# A nanobody against a Halanaerobiaceae peptidase A2 domain protein

Our starting design is a nanobody that sits on a loop and neighbouring strands of a peptidase A2 domain-containing protein from Halanaerobiaceae.

Target sequence: MTFKIQIKDNLPFVQMKVQYKDKEKMLKNVLVDTGSASSILKGELVREIGIKPEPEDILGSVRGVGGSEFVYIKRVDLLSIGDIIVDDFKIDVGEMDYGFDIDAIIGMDFLQKTGAIIDLHNCSISR

Starting nanobody: QVQLVESGGGLVQPGRSLRLSCAASGYTFLTLWMAWYRQAPGKQRELVASIFYPEPPDYADSVKGRFTISRDNGKNTVYLQMNSLKPEDTAVYYCNVRSGSYWGQGTQVTVSS

Predicted starting complex, target first:
Amino acid sequence: MTFKIQIKDNLPFVQMKVQYKDKEKMLKNVLVDTGSASSILKGELVREIGIKPEPEDILGSVRGVGGSEFVYIKRVDLLSIGDIIVDDFKIDVGEMDYGFDIDAIIGMDFLQKTGAIIDLHNCSISR
Amino acid sequence: QVQLVESGGGLVQPGRSLRLSCAASGYTFLTLWMAWYRQAPGKQRELVASIFYPEPPDYADSVKGRFTISRDNGKNTVYLQMNSLKPEDTAVYYCNVRSGSYWGQGTQVTVSS
Repeated sequence: MTFKIQIKDNLPFVQMKVQYKDKEKMLKNVLVDTGSASSILKGELVREIGIKPEPEDILGSVRGVGGSEFVYIKRVDLLSIGDIIVDDFKIDVGEMDYGFDIDAIIGMDFLQKTGAIIDLHNCSISR
Repeated sequence: QVQLVESGGGLVQPGRSLRLSCAASGYTFLTLWMAWYRQAPGKQRELVASIFYPEPPDYADSVKGRFTISRDNGKNTVYLQMNSLKPEDTAVYYCNVRSGSYWGQGTQVTVSS
């Protein structure tokens, strides 16, 4: 099955569901970024489903244009873009305060694991 | 697995400073919670300073204003800056993470004239 990519400011966006324990949230502005090695969730948004810093979580960092940004690592129960699904997935959580409307980035870790096919001509994603 | 190595201890005169380091080795990564403890001969191990990203550090009353805990992202290392050292600060210093009850060898700090 194919799912629509929304082009915003010449960048590809999708909607993605996150499940954590007994709760879930639909993220509406998820950037598809083959240039990112890892996927990251905006911490402010996922806090409502119980994703928050805990003492035993691993501290990580990601590099951006302006330097390194702290992240913490969580294991979520499910990520899905339509029927493109991954269970028990390690994902970064960060502030993602970039000055524009972004809820998450899905990077190569998700895309390779799911075998996602990105069709930029038809603005669609499938597996 | 967590494996932490403390360093930077030594013998110093009262009023001097030392900087302790705690580095993760092998495949070990620092957790959001990091703490320094100390244990003097014949006494129980006590919490000295802690950091829990993203919260401000917390300190034992006996070291407030003299000790500073900090973290270096690029080196996977936590530090304890100890200023205005007193003989009462003499102890073995340990760092610890919230991944279990594992303790390293520690680093000896001796403050004596």

Numbering is sequential along each chain, not by an antibody scheme. CDR1 follows the target's loop from P53 to I58 and on to L59, with backbone hydrogen bonds from the binder's L30, L32 and W33. CDR2 covers the target's P53 to P55, L59 and F70. In CDR3, R98 meets the target's P55, while framework residues R71 and N73 touch its L59 and F70, respectively.

Every structure here is computed, and every outcome comes from comparing predicted interfaces, not from measurement. Each mutant is judged against the parent sequence, the best design so far.

## CDR1 and CDR2 on the loop and strands

The binder's T31 rests against the target's E56. Does T31→S help or harm? It harms predicted binding. Serine only grazes the target's P55 to I58, and the binder's N73 loses the target's F70. Threonine's extra methyl group may help steady the loop.

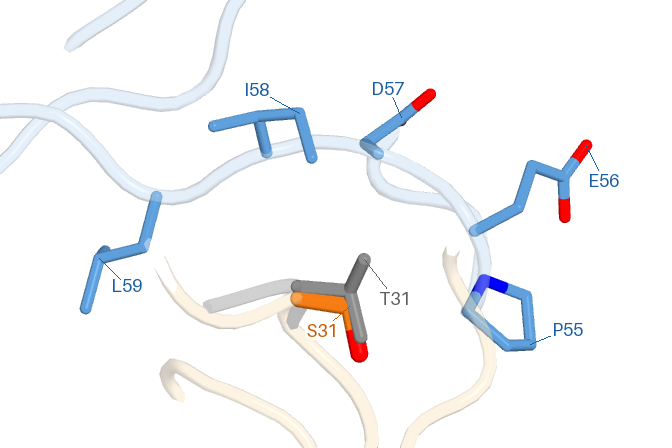
T31→S beside the target's P55 to L59, with the old side chain gray, the new one orange and target residues blue. The close-ups each come from a single predicted structure, whose polar contacts are dashed; the text counts only contacts that most of the models share.

The binder's Y53 lies against the target's L59 and F70. Weaker or stronger with Y53→S? Far weaker, the prediction says, and the mutant has no reliable pose. A small polar side chain probably cannot cover these two hydrophobic residues.

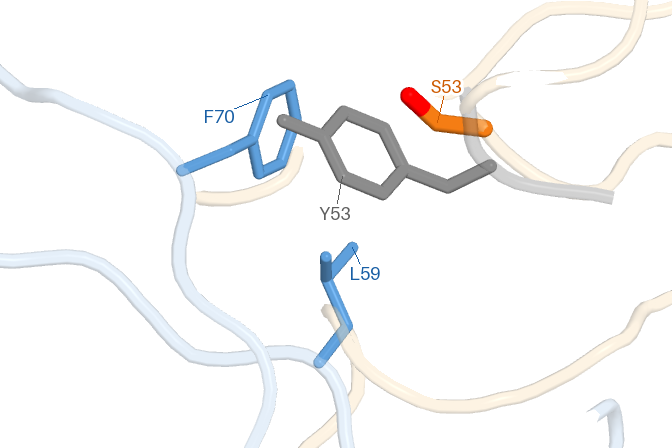
Y53→S laid onto the parent's pose, with the target's L59 and F70.

The binder's L32 nestles among the target's P53, D57, L59 and Y72, and its backbone hydrogen-bonds to P55 and D57. What should we expect of L32→I? Binding is likely impaired, and the placement becomes uncertain. Isoleucine is just as greasy but branches nearer the backbone, so shape seems to matter here.

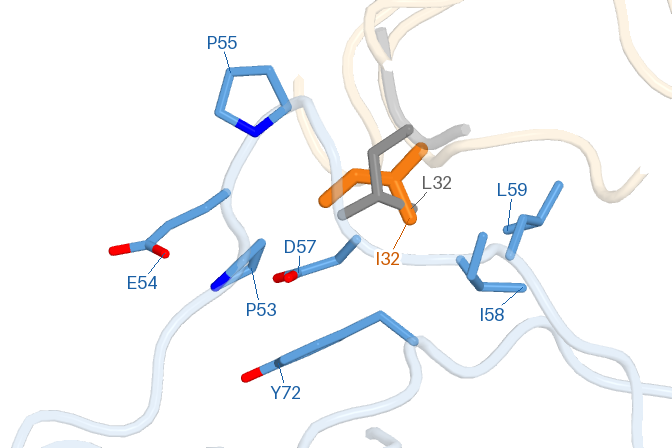
L32→I among target residues including P53, D57, L59 and Y72.

Return to the binder's T31, against the target's E56. Does T31→A make a better binder? No, it is predicted to make a much worse one. With no trustworthy pose, we can only suspect that alanine leaves too little side chain to support the loop.

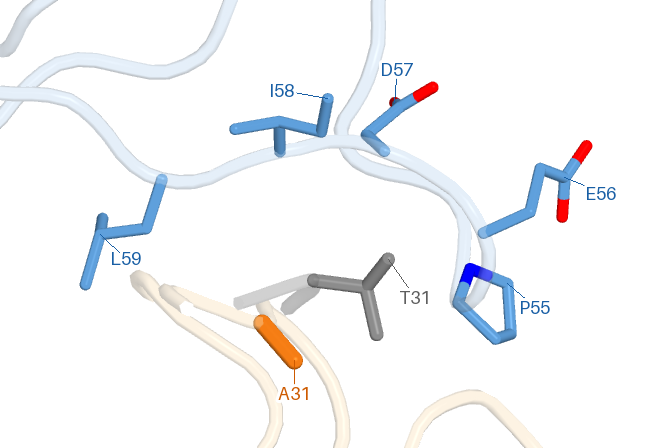
T31→A beside the target's P55 to L59.

Take the binder's Y53 again, on the target's L59 and F70. Is Y53→A beneficial, detrimental or neutral? Detrimental, as modelled, though less so than serine. Alanine keeps F70 but loses L59, and the binder's L32 gains contact with F70 as its N73 lets go. A small nonpolar group seems to do only part of the ring's job.

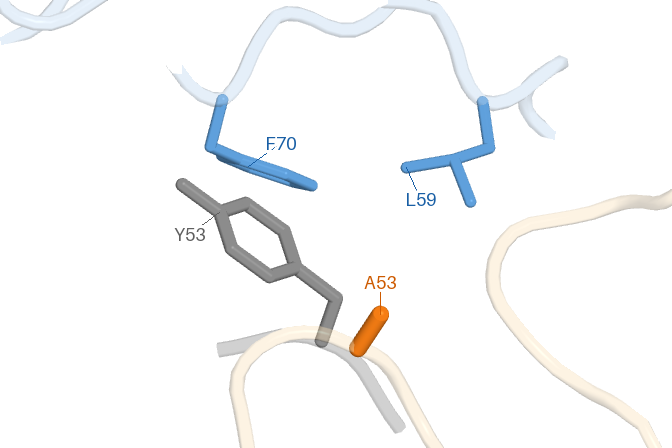
Y53→A with the target's L59 and F70.

## Around the binder's positions 52 and 53

The binder's F52 covers the target's P53, E54 and P55. Does F52→L help or harm? It helps in the prediction, and this mutant becomes the parent sequence. Leucine covers the same residues. The binder's E55 now forms a salt bridge with the target's R47 and touches its P53, while the binder's L30 gains packing on the target's L59 and R71 loses it. The smaller side chain may let CDR2 settle closer.

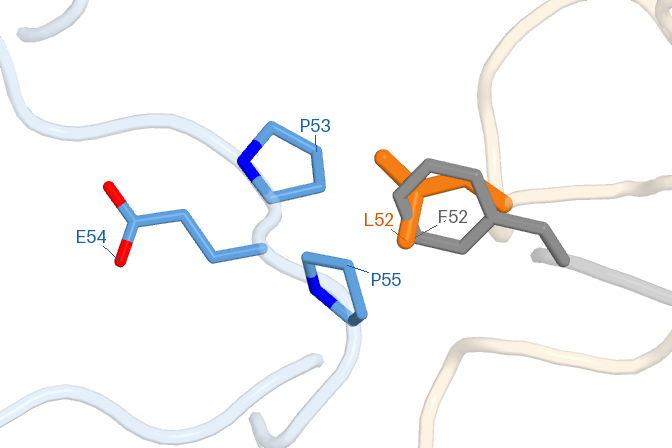
F52→L against the target's P53, E54 and P55.

The binder's L52 now covers that stretch, and its S99 just brushes the target's P55. Weaker or stronger with L52→F and S99→R together? The pair is predicted to be weaker. R99 hydrogen-bonds to the backbone of the target's E56 and leans on I58, and the binder's R71 regains the target's L59, but the binder's E55 leaves the target's P53. Restoring phenylalanine could explain the loss, so arginine's own effect remains unknown.

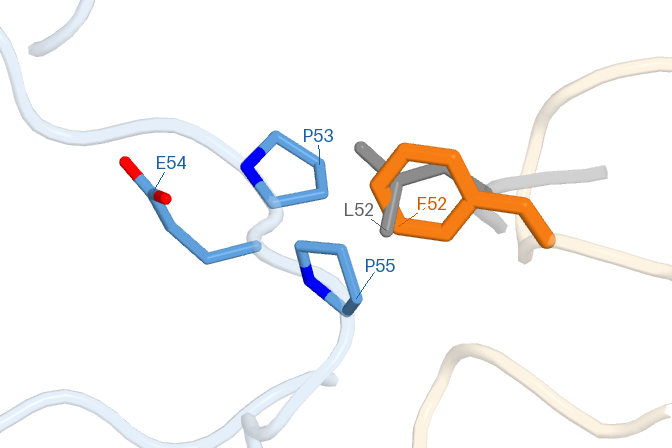
L52→F against the target's P53, E54 and P55.

The binder's L32 sits among the target's P53, D57, L59 and Y72, and its Y53 lies on L59 and F70. How should L32→Y with Y53→F compare with the parent sequence? Binding is likely much impaired, and no dependable pose emerges. Tyrosine may be too bulky for position 32, but this mutant alone cannot separate the two mutations.

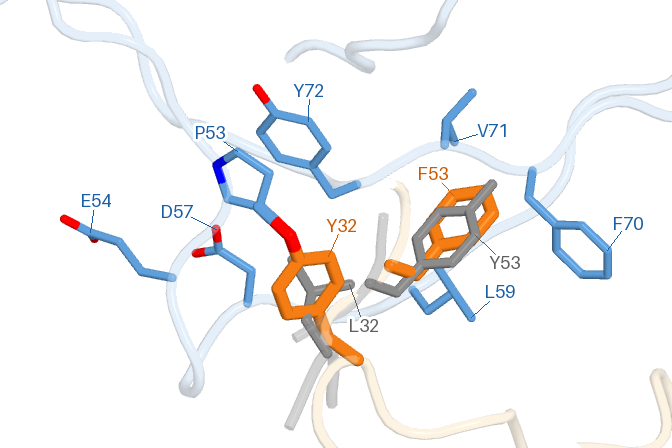
L32→Y and Y53→F with target residues including P53, L59, F70 and Y72.

Stay with the binder's Y53, on the target's L59 and F70. Does Y53→H make a better binder? No, a far worse one by prediction. Histidine keeps L59 but loses F70, and the binder's L52 and E55 both slip off the target's P53. This smaller, more polar ring probably suits the hydrophobic patch poorly.

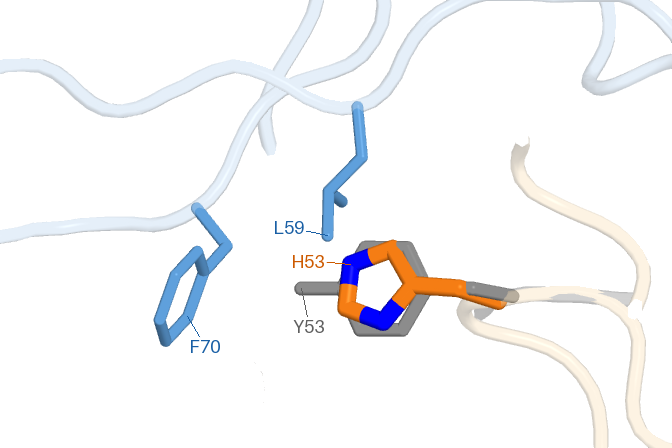
Y53→H with the target's L59 and F70.

What about Y53→F alone, at that same contact with the target's L59 and F70: beneficial, detrimental or neutral? It is computed to be beneficial, and joins L52 in the parent sequence. Phenylalanine keeps both contacts and reaches the target's V71. Dropping the hydroxyl plausibly lets the ring fit a nonpolar surface better. This also points to L32→Y as the trouble in the earlier pair.

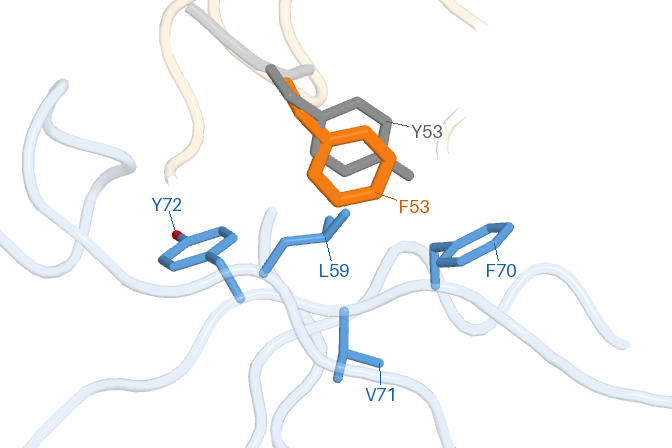
Y53→F against the target's L59, F70, V71 and Y72.

The binder's L52 still rests on the target's P53, E54 and P55. Does L52→H help or harm? It greatly harms predicted binding and leaves the pose in doubt. The target's proline rings probably favor a nonpolar neighbour.

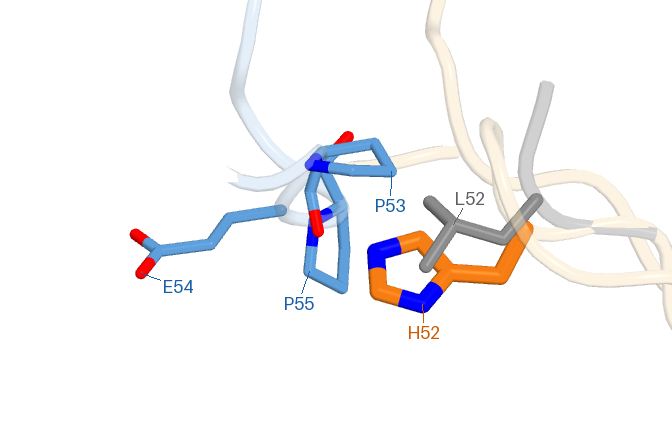
L52→H laid onto the parent's pose, with the target's P53, E54 and P55.

## Across the CDR loops

The binder's L30 touches the target's L59 and shares a backbone hydrogen bond with it, while the binder's P54 rests on the target's P53 and Y72. Weaker or stronger with L30→F and P54→V? Far weaker, as computed. F30 preserves the L59 contacts, but V54 leaves its partners and only skims the target's E95. The binder's L32 gains the target's I58, and its F53 gains the target's P53 and Y72. Losing proline may reshape CDR2, though neither mutation is tested alone.

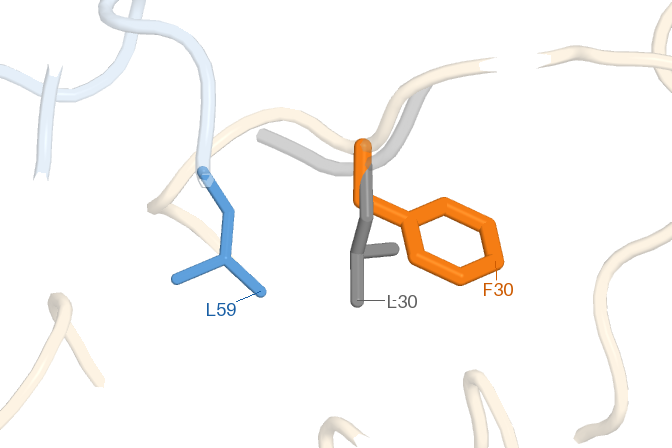
L30→F beside the target's L59.

The binder's T31 meets the target's E56, and its W33 lies on the target's P55. What should we expect of T31→L with W33→Y? Binding is likely improved, and both mutations enter the parent sequence. L31 only brushes the target's L59, while Y33 stays on P55. Elsewhere, the binder's L32 gains the target's I58, R98 hydrogen-bonds to the backbone of E56, and S99 settles on P55. The benefit may come from reseating these neighbours, and we cannot credit either mutation individually.

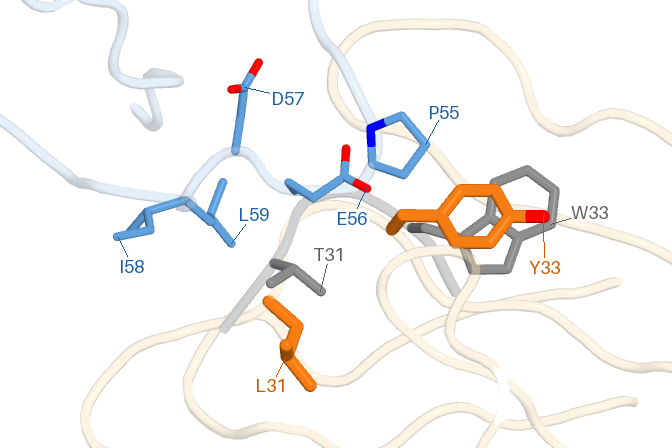
T31→L and W33→Y along the target's P55 to L59.

The binder's L30 holds the target's L59, and its R98 holds the target's E56, each by packing and a hydrogen bond. Do L30→G and R98→G make a better binder? No, the prediction is a worse one. G30 keeps the backbone bond but not the packing, G98 scarcely reaches the target's P55, and the binder's L32 loses the target's I58. Missing side chains and looser loops could both contribute.

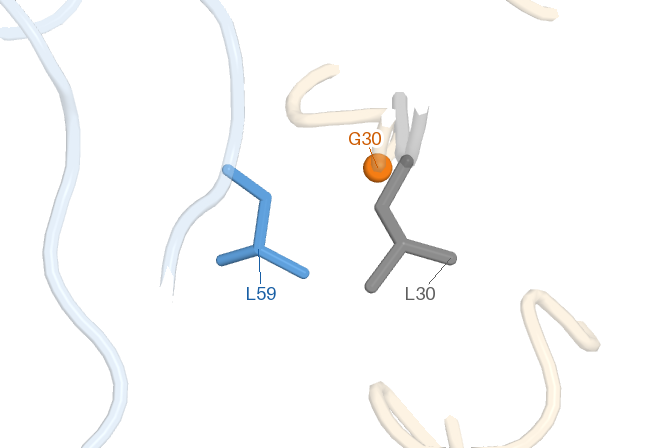
L30→G beside the target's L59.

The binder's F29 leans on the target's I58, and its F53 covers L59, F70 and V71. Is F29→V with F53→S beneficial, detrimental or neutral? Strongly detrimental, as modelled. V29 still meets I58, but S53 only grazes the target's P53 and L59. The binder's L32 and R98 also lose their packing on the target's I58 and E56, respectively. Serine's earlier showing at position 53 makes it the likelier cause.

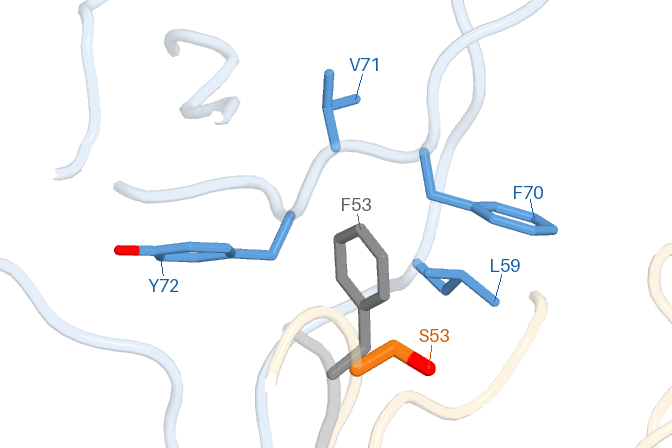
F53→S with the target's L59, F70, V71 and Y72.

The binder's Y33 lies on the target's P55. Does Y33→T help or harm? It sharply harms predicted binding, and no convincing pose remains. Tryptophan and tyrosine both offer proline a broad aromatic face, which threonine lacks and which this site probably needs.

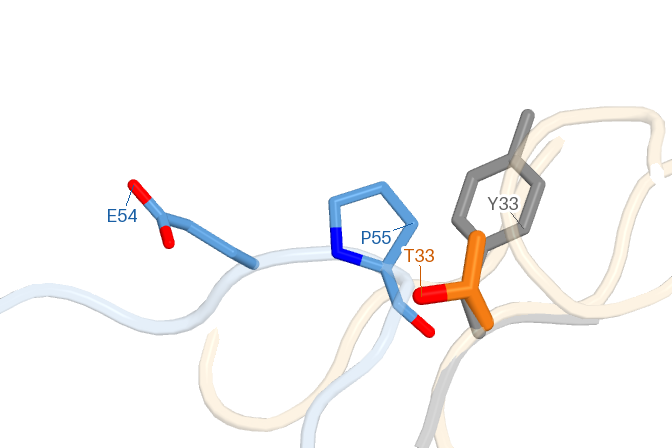
Y33→T laid onto the parent's pose, with the target's E54 and P55.

## Near the target's P53 and R47

The binder's L31 lightly touches the target's L59, and its P54 sits on the target's P53 and Y72. Weaker or stronger with L31→I and P54→M? The prediction is far weaker. I31 keeps the faint contact, while M54 retains the target's Y72 but trades P53 for G94 and E95. The binder's F53 gains the target's Y72, but its L32 loses I58 and its S99 loses P55. Proline's rigidity may again be missed, although isoleucine could share the blame.

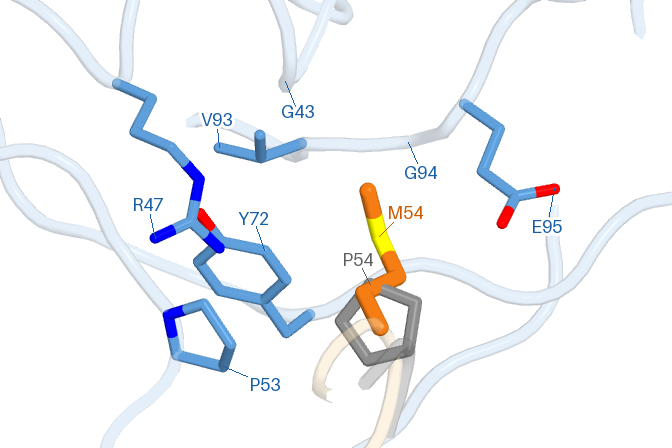
P54→M among target residues including P53, Y72, G94 and E95.

The binder's E55 forms a salt bridge with the target's R47 and touches its P53. What should we expect of E55→D? Binding is likely comparable, and the parent sequence stays. The shorter aspartate keeps the salt bridge but loses P53, suggesting that this packing contact matters little.

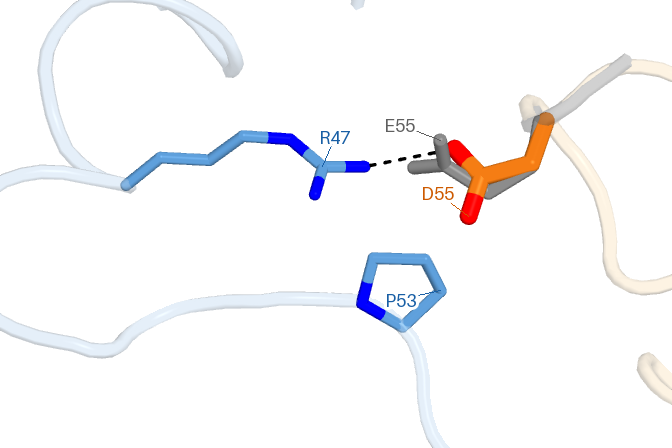
E55→D with the target's R47 and P53.

## The whole interface

The best design carries T31→L, W33→Y, F52→L and Y53→F. It is predicted to bind far better than the starting design, and its interface is modelled with confidence.

Final nanobody: QVQLVESGGGLVQPGRSLRLSCAASGYTFLLLYMAWYRQAPGKQRELVASILFPEPPDYADSVKGRFTISRDNGKNTVYLQMNSLKPEDTAVYYCNVRSGSYWGQGTQVTVSS

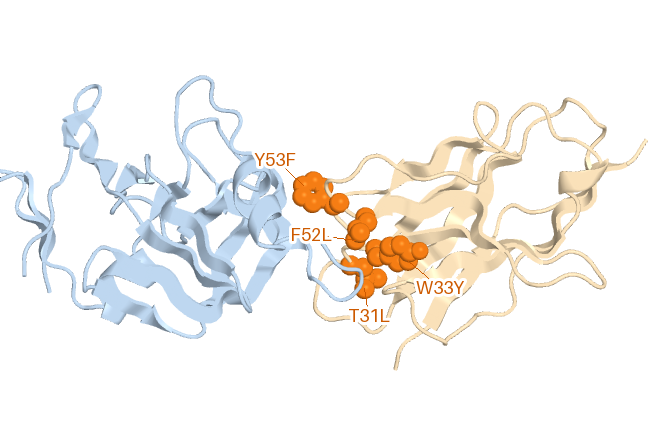
The final complex, with the target pale blue, the binder pale orange and the side chains that differ from the start as orange spheres.

So what does this target want? The predictions favor well-fitted hydrophobic side chains along its P53 to L59 stretch and the strand from F70 to Y72. The binder needs leucine at 32, among the target's P53, D57, I58, L59 and Y72, and an aromatic ring at 33, on the target's P55. Leucine is preferred at binder position 52, beside the target's P53 and E54, and phenylalanine at 53, over its L59, F70 and V71.

Around that core, the favored design keeps the binder's F29 on the target's I58, L30 bonded to the backbone of L59, and R98 bonded to the backbone of E56. Either acidic residue at binder position 55 pairs with the target's R47. Proline at binder position 54 looks worth keeping, though it is only replaced alongside other mutations.

The predictions discourage serine or alanine at the binder's positions 31 and 53, histidine at 52 or 53, threonine at 33, and isoleucine or, probably, tyrosine at 32. Here, hydrophobic character appears to pay only when the shape also fits.